Side chains at a nanobody interface

The target was an antibiotic biosynthesis monooxygenase from a Pseudonocardiales bacterium.

Target sequence: MTNDHEVVDQAVVVIAHYRAQEGAEDTVAALLAEYSGLVRAEPGCAAFSAHQAYEDPREFVLCERYRDRTAFDQHCTSPHYLSIARDRIRPLLDRRDVTLYKGTLEP

Starting nanobody, numbered sequentially like the target: QVQLQESGGGLVQAGGSLRLSCAASGGIFSLYLMGWFRQAPGKEREFVAASRAGFGDEYYADSVRGRFTISRDNAKNTVYLEMNSLKPEDTAVYYCAASDEYSVRGQPPEEYDFWGQGTQVTVSS

In silico complex, binder last:
């Protein structure tokens, strides 16, 4: 039985703000550099960049874009997400905020 | 450390309604998965409902689908459970649970890192 309609997938944009624990900012920066290369290699990743704030070395913003929801879900279960982002970066943060946006308001 | 506080439990007659609330405090991480479990005397804790932030995913146990509605206020890190058409078999301690990890699964209890103390819901005949 099929009731499905073809769904036009929409890009998923992610803005993440990290605050490194005091003294961990250089380690977080190095881990983000390693992580960025792996995320960009994902077939569903259209863009990934991580940025350290000029005025606060503990503050970082991640700007990410995935082809669709499936690509984002695959990113969240990837080995590098689990081993680097979850297991190595996250314990070094005292704040982590992740917000998802639709990729464009114009179709 | 994230702390979860449930409220809104109580005694209600079969067919009635209750609204549970669960507020998170004490942490600065976003809570991407928030949900409800319940445990009746002598039974294992069972999944009721969960909400995954972002896409608006909602997961329901078959026994409550159509009767219970989960919702959340991400700005307050609060999740709600609107329980309608309550039955005596819904009687249990209801536990709020949360994870600060973005996860694609919402039903297994091992997906949840933080747990509340529970609120009693009693549905009389």
């Amino acid at each position: 039985m099929t009731n499905d309609h073809e769904v036009v997938d929409q890009a998923v944009v992610v803005i993440a703000h990290y605050r490194a624990q005091e003294g961990a900012e250089d380690t977080v920066a190095a881990l983000l550099a390693e992580y960025s290369g792996l995320v960009r290699a994902e077939p569903g990743c259209a863009a990934f960049s991580a940025h350290q704030a000029y005025e606060d070395p503990r503050e970082f913003v991640l700007c990410e874009r995935y082809r669709d929801r499936t690509a984002f879900d695959q990113h969240c279960t990837s080995p590098h997400y689990l081993s680097i982002a979850r297991d190595r970066i996250r314990p070094l943060l005292d704040r982590r905020d992740v917000t998802l946006y639709k990729g464009t308001l114009e179709p | 450390q994230v702390q979860l506080q449930e409220s809104g439990g109580g005694l209600v007659q079969a067919g009635g309604s209750l609204r549970l609330s669960c507020a998170a405090s004490g942490g600065i991480f976003s809570l991407y998965l928030m949900g409800w479990f319940r445990q009746a005397p002598g039974k294992e804790r069972e999944f009721v409902a969960a909400s995954r932030a972002g896409f608006g995913d909602e997961y329901y146990a078959d026994s409550v689908r159509g009767r219970f509605t989960i919702s959340r206020d991400n700005a307050k890190n609060t999740v709600y459970l609107e329980m309608n058409s309550l039955k005596p078999e819904d009687t249990a301690v209801y536990y709020c649970a949360a994870s600060d990890e973005y996860s694609v699964r919402g039903q297994p209890p091992e997906e949840y890192d933080f747990w509340g103390q529970g609120t009693q819901v009693t549905v009389s005949s």

All structures and changes in binding described here were computed, not measured.

Trial 1 combined F29S in the binder's CDR1 with E101F in CDR3. F29 had rested against target R95 and R96, while E101 had hydrogen-bonded to target Y81, touched R86 and formed a salt bridge with R90. Basically, the pair pushed predicted binding upward. S29 hydrogen-bonded to the target's R96 backbone, and F101 lay against Y81, A85, R86, R90 and R96. Arginines offer flat surfaces as well as charge, so a ring may have suited this patch, although neither mutation was tested alone. This became the parent sequence.

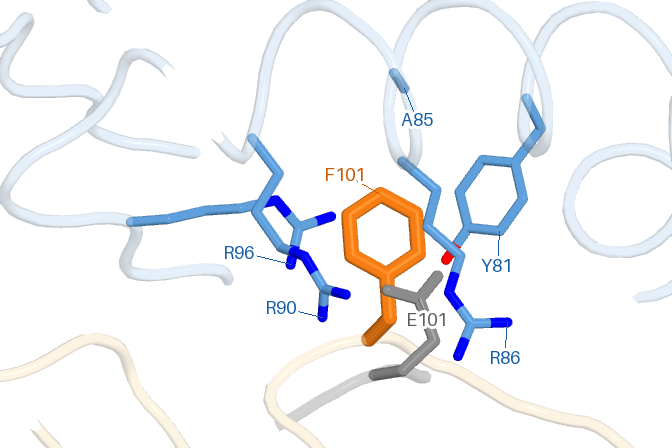
E101F beside target Y81, A85, R86, R90 and R96, with the old side chain gray, the new one orange and target residues blue. The close-ups each come from a single predicted structure, whose polar contacts are dashed; some don't hold up in repeat predictions, and the text doesn't count them.

Trial 2 made S103I at a CDR3 position with no steady target contact. This binder was predicted to hold the target more tightly. I103 made no steady contact either. Elsewhere, binder E111 gained a salt bridge to target R86, and binder S30 lost its hydrogen bond to target D97. Any benefit was probably indirect, perhaps through loop shape. S103I joined the parent sequence.

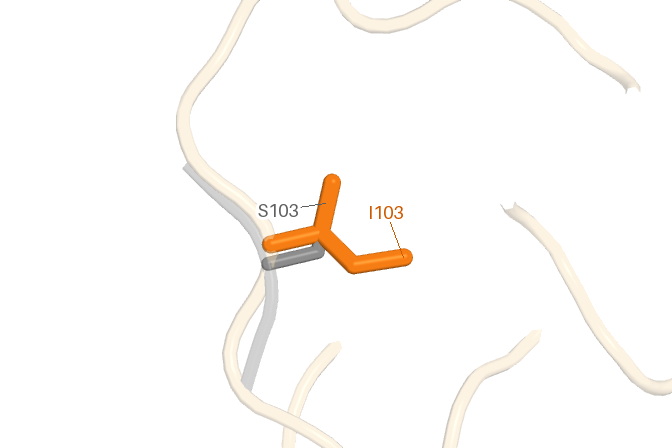
S103I, with no target residue close enough to be drawn.

Trial 3 made R52Y in CDR2, where the arginine had formed a salt bridge with target D73. The binder with R52Y was a weaker predicted hit than the parent sequence. Y52 found no steady partner, and binder Y102 and V104 lost contacts, although S30 gained hydrogen bonds. A neutral ring probably could not replace the charge pairing. R52 was kept.

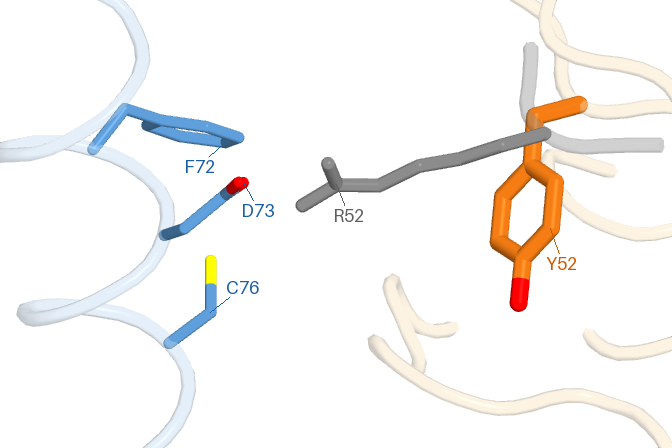
R52Y near target F72, D73 and C76.

Trial 4 paired Y32F in CDR1 with F55Y in CDR2. Y32 had touched target V98 and hydrogen-bonded to its backbone; F55 had nestled among target V12, R69, F72 and L100. When both were introduced, the modelled complex was weaker. F32 reached target V98 and L100 but had no hydroxyl for the bond, while Y55 lost F72. The binder's R52 salt bridge also went. Either mutation could have been responsible, and neither was kept.

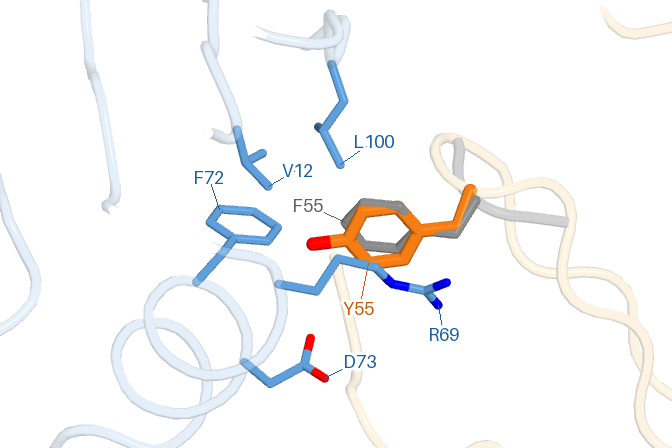
F55Y among target V12, R69, F72, D73 and L100.

Trial 5 combined F55L and F101H, replacing the ring beside target V12 and F72 and the ring spanning target Y81 and three arginines. Basically, this pushed predicted binding sharply downward. The variant could not be placed reliably on the target, so its contacts were unknown. Shrinking both side chains may have removed too much nonpolar surface. The parent sequence stood.

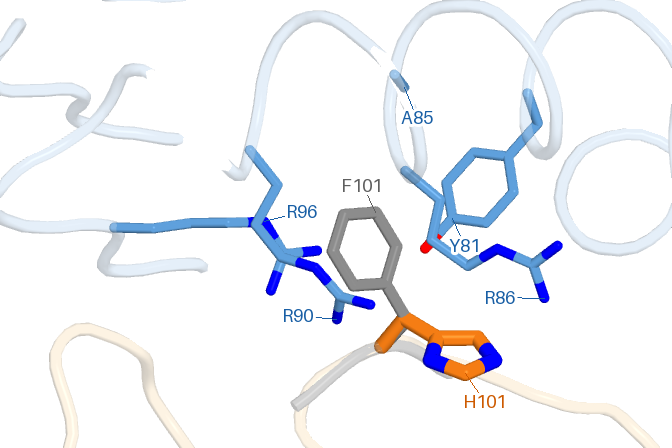
F101H with target Y81, A85, R86, R90 and R96.

Trial 6 paired F55Y with V104N in CDR3. F55 had contacted target V12, R69, F72 and L100, and V104 had leaned on target D73 and T77. This binder was predicted to hold the target far more loosely. Y55 retained only R69 and F72, and N104 only T77. Both mutations added polar groups where nonpolar ones had fitted, a plausible cost, and both were dropped.

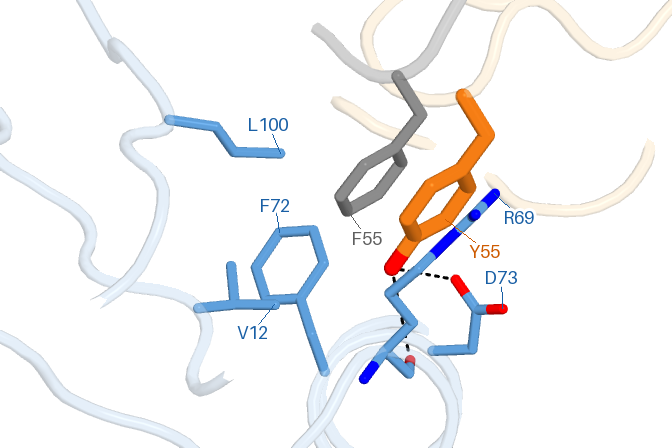
F55Y beside target V12, R69, F72, D73 and L100.

Trial 7 combined F55D with Y102I. F55 had occupied the patch around target V12 and F72. Y102, in CDR3, had touched target F72, V98 and L100, with its backbone hydrogen-bonded to Y81. The binder with this pair was a much weaker predicted hit than the parent sequence. No dependable bound arrangement emerged. Placing a charge on a largely hydrophobic patch, losing two rings, or both might have explained it. Neither mutation was retained.

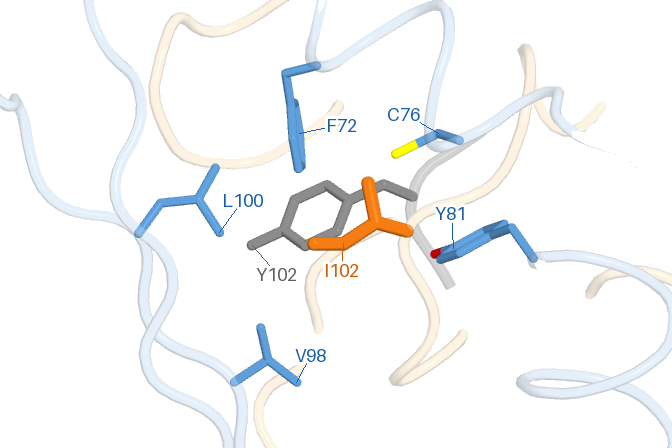
Y102I with target F72, C76, Y81, V98 and L100.

Trial 8 made D100W and F101D in CDR3. D100 had formed a salt bridge with target R90 and a backbone hydrogen bond to R96, while F101 had covered the target's Y81 and arginine patch. When the pair was introduced, the computed complex was far weaker. W100 touched R90 and R96 and kept the backbone bond, but could not form the salt bridge. D101 reached only Y81. The acid and the ring apparently could not trade places, and the parent sequence stayed.

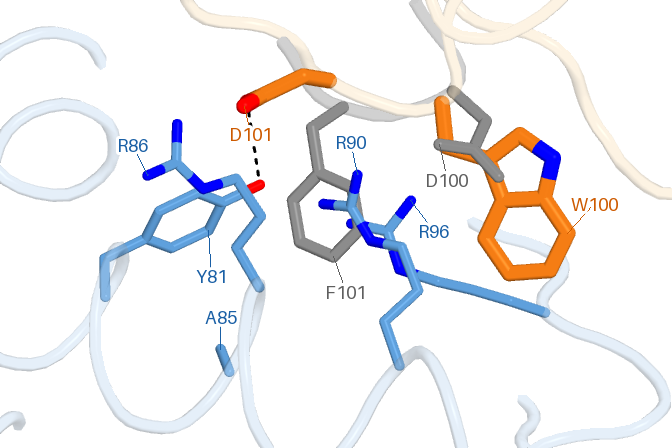
D100W and F101D near target Y81, A85, R86, R90 and R96.

Trial 9 combined F101L and Y102F. F101 had spanned the target patch from Y81 to R96, and Y102 had rested on target F72, V98 and L100. Basically, the pair pushed predicted binding downward. L101 held only R86 and R90. F102 kept the nonpolar contacts but lost the backbone hydrogen bond to target Y81. Preserving hydrophobic character seemed insufficient, perhaps because leucine covered less than a ring. Both were set aside.

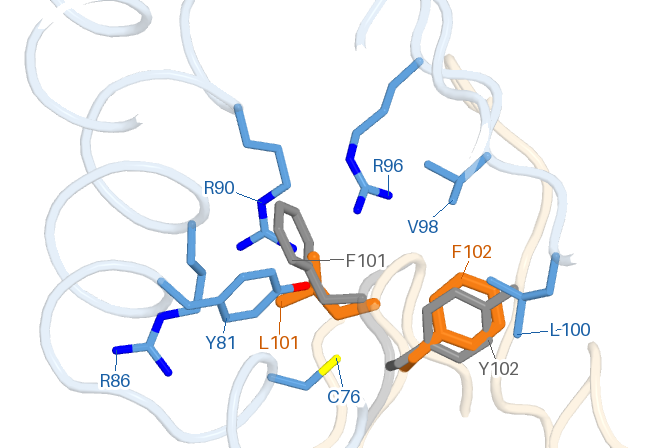
F101L and Y102F with target C76, Y81, R86, R90, R96, V98 and L100.

Trial 10 made Y102R alone, replacing the ring that lay against target F72, V98 and L100. This binder was predicted to grip the target much more loosely. R102 had no steady contact, and binder S29 lost its hydrogen bond to target R96. A flexible, charged side chain was probably a poor match for that nonpolar surface. Y102 remained.

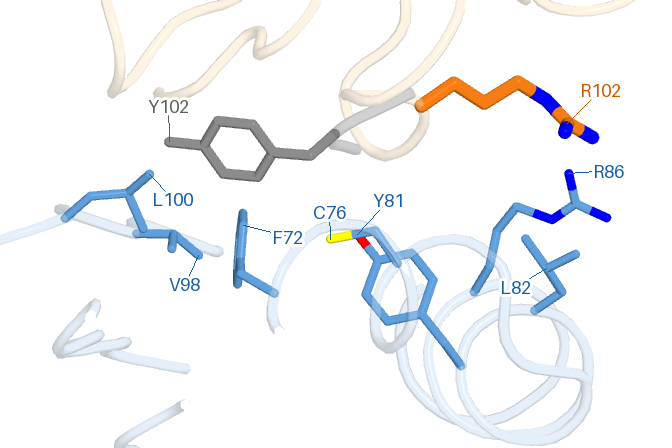
Y102R near target F72, C76, Y81, V98 and L100.

Trial 11 made F101T alone, at the residue touching target Y81, A85, R86, R90 and R96. The binder with F101T was a far weaker predicted hit than the parent sequence. T101 touched Y81 and hydrogen-bonded to R90 but missed the rest of the patch. This single change suggested that broad coverage by the ring was worth more than a new polar bond. F101 was kept.

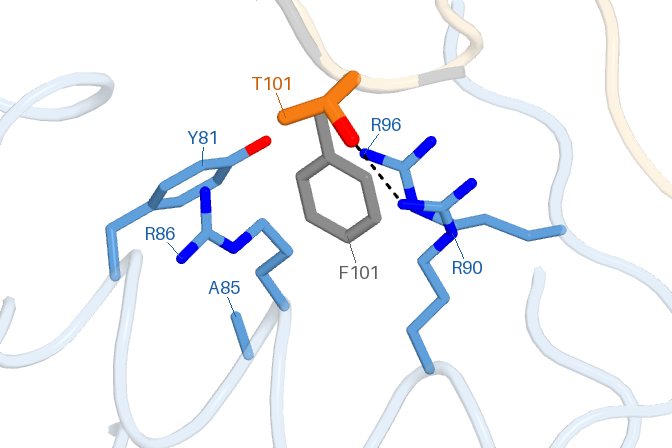
F101T beside target Y81, A85, R86, R90 and R96.

Trial 12 paired F55Y with F101R, altering the rings that had contacted the target around F72 and around R90, respectively. When these were introduced, the predicted complex was much weaker. Its geometry was too uncertain for contacts to be read. Repulsion between binder R101 and the target's arginines was a reasonable guess, though F55Y may have contributed. The parent sequence was unchanged.

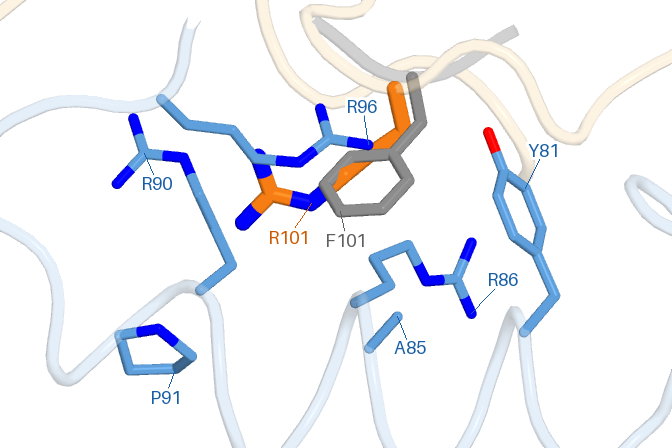
F101R, with the variant laid onto the earlier design's pose, near target Y81, R86, R90 and R96.

Trial 13 combined S30D and Y32W in CDR1. S30 had only grazed target D97, while Y32 had touched target V98 and hydrogen-bonded to its backbone. Basically, the pair pushed predicted binding upward. D30 merely brushed target R96, and W32 covered V98 and L100. Binder I28 gained contacts with target R90 and L93 and a hydrogen bond between its backbone and that of R96. Meanwhile, binder R52 lost its salt bridge and Y102 left target V98 and L100. F32 had reached the same two residues as W32, so the gain may have come from the larger ring, from D30 or from the loop settling differently. Both mutations entered the parent sequence.

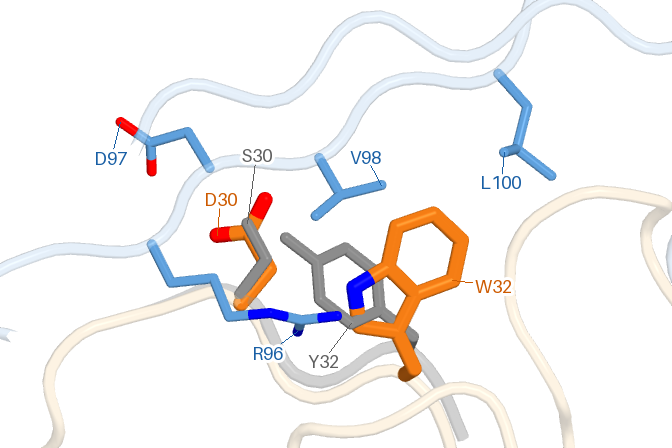
S30D and Y32W with target R96, D97, V98 and L100.

Trial 14 paired I28L in CDR1 with F101K. I28 had lain against target R90, L93, D94 and R95, with its backbone bonded to R96; F101 had covered the neighboring arginine patch. This binder was predicted to hold the target far more loosely. The pose shifted, L28 lost R90 and the backbone bond, and K101 found no steady partner, perhaps repelled by the arginines. Binder D30 gained salt bridges to target R90 and R96, but W32 lost V98 and L100. Neither mutation was kept.

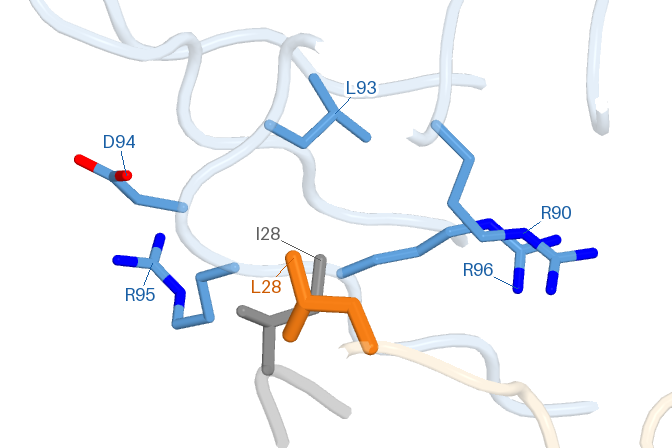
I28L beside target R90, L93, D94, R95 and R96.

Trial 15 combined I28P and V104S. I28 had fitted along target R90 and L93 through R96, and V104 had touched target D73 and T77. The binder with both was a much weaker predicted hit than the parent sequence. Neither new residue kept a steady contact. Proline has no backbone NH and restricts a loop, while serine offers little nonpolar surface, so either could have been costly. The pair was discarded.

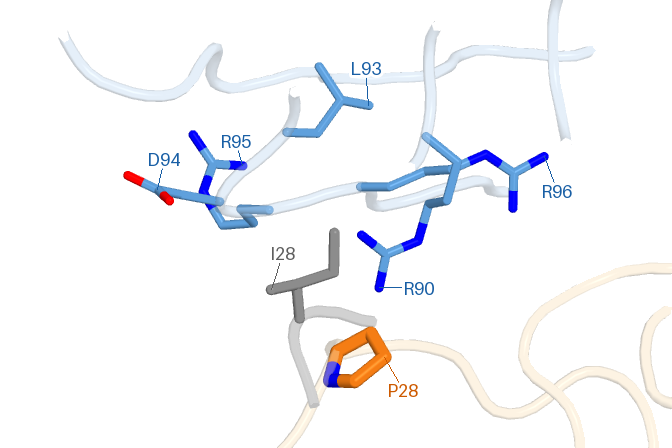
I28P near target R90, L93, D94, R95 and R96.

Trial 16 made I28A alone, shortening the side chain that met target R90, L93, D94 and R95. When it was introduced, the modelled complex was far weaker. A28 lost all steady contact, including the backbone bond, and binder S29 came away from target R96. The isoleucine side chain probably held this stretch of CDR1 in place. I28 stayed.

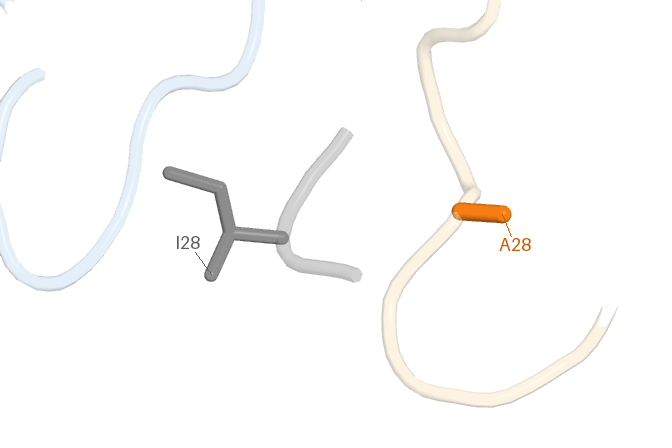
I28A, with the old binder laid onto the new pose and no target residue close enough to be drawn.

Trial 17 combined F101E, restoring the starting residue, with V104N. F101 had spanned target Y81 and the arginines, and V104 had rested on target D73 and T77. Basically, these pushed predicted binding steeply downward. E101 made only a salt bridge to R90, N104 had no steady contact, and binder D30 came near the like-charged target D97. Charge pairing again seemed a poor substitute for the ring, although V104N clouded the comparison. The parent sequence was retained.

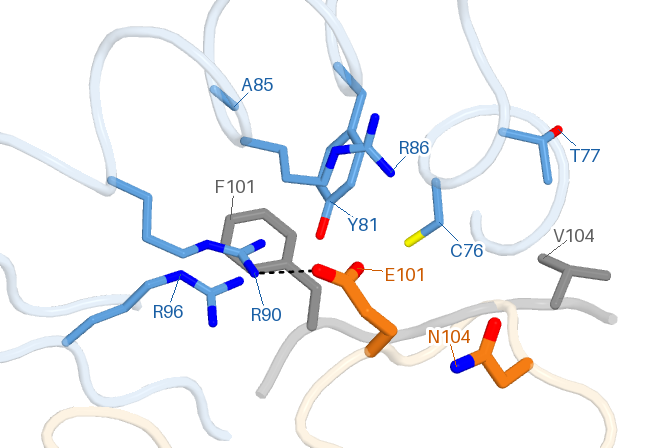
F101E and V104N with target C76, T77, Y81, R86, R90 and R96.

Trial 18 paired I28V with F101Q. I28 had touched target R90 and L93 through R96, and F101 had lain across target Y81, A85 and the arginines. This binder was predicted to hold the target much more loosely. V28, like leucine earlier, kept L93, D94 and R95 but lost R90 and the backbone bond. Q101 only skimmed R86. Isoleucine's exact shape may have mattered, but leucine and valine were each tested only alongside the loss of F101. Both mutations were dropped.

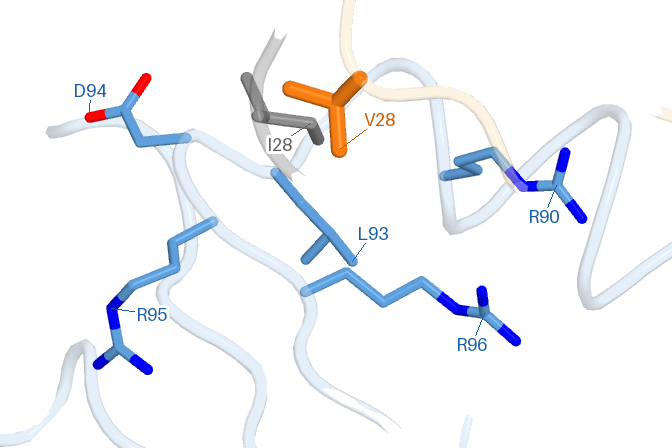
I28V with target R90, L93, D94, R95 and R96.

The best design came from trial 13 and carried F29S, S30D, Y32W, E101F and S103I. It was predicted to bind far better than the starting nanobody, with a confidently modelled interface.

Final sequence: QVQLQESGGGLVQAGGSLRLSCAASGGISDLWLMGWFRQAPGKEREFVAASRAGFGDEYYADSVRGRFTISRDNAKNTVYLEMNSLKPEDTAVYYCAASDFYIVRGQPPEEYDFWGQGTQVTVSS

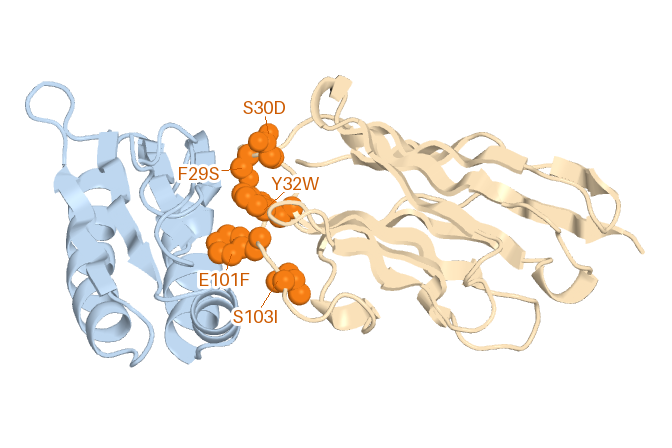
The final complex, with the target pale blue, the binder pale orange and side chains that differ from the start as orange spheres.

The predictions favored broad nonpolar contact with this target, even beside its arginines. Single mutations gave the clearest support to three binder positions: phenylalanine at 101 across target Y81, A85, R86, R90 and R96; tyrosine at 102, finally touching F72 and C76 and hydrogen-bonding to D73 and Y81; and isoleucine at 28 along R90 and L93 through R96. They also favored isoleucine over serine at binder 103 and arginine over tyrosine at 52, although the final contacts explained neither preference.

With less certainty, since these positions changed only in pairs, the predictions favored binder F55 against target V12, R69, F72 and L100, W32 over V98 and L100, V104 on D73 and T77, and an acid at 100 facing R90. Binder D57 paired with target R69 but was never varied. The changes to avoid, on these predictions, were smaller, polar or charged replacements for F101, a charge at 102, trimming I28, and probably added polarity at 55 or 104.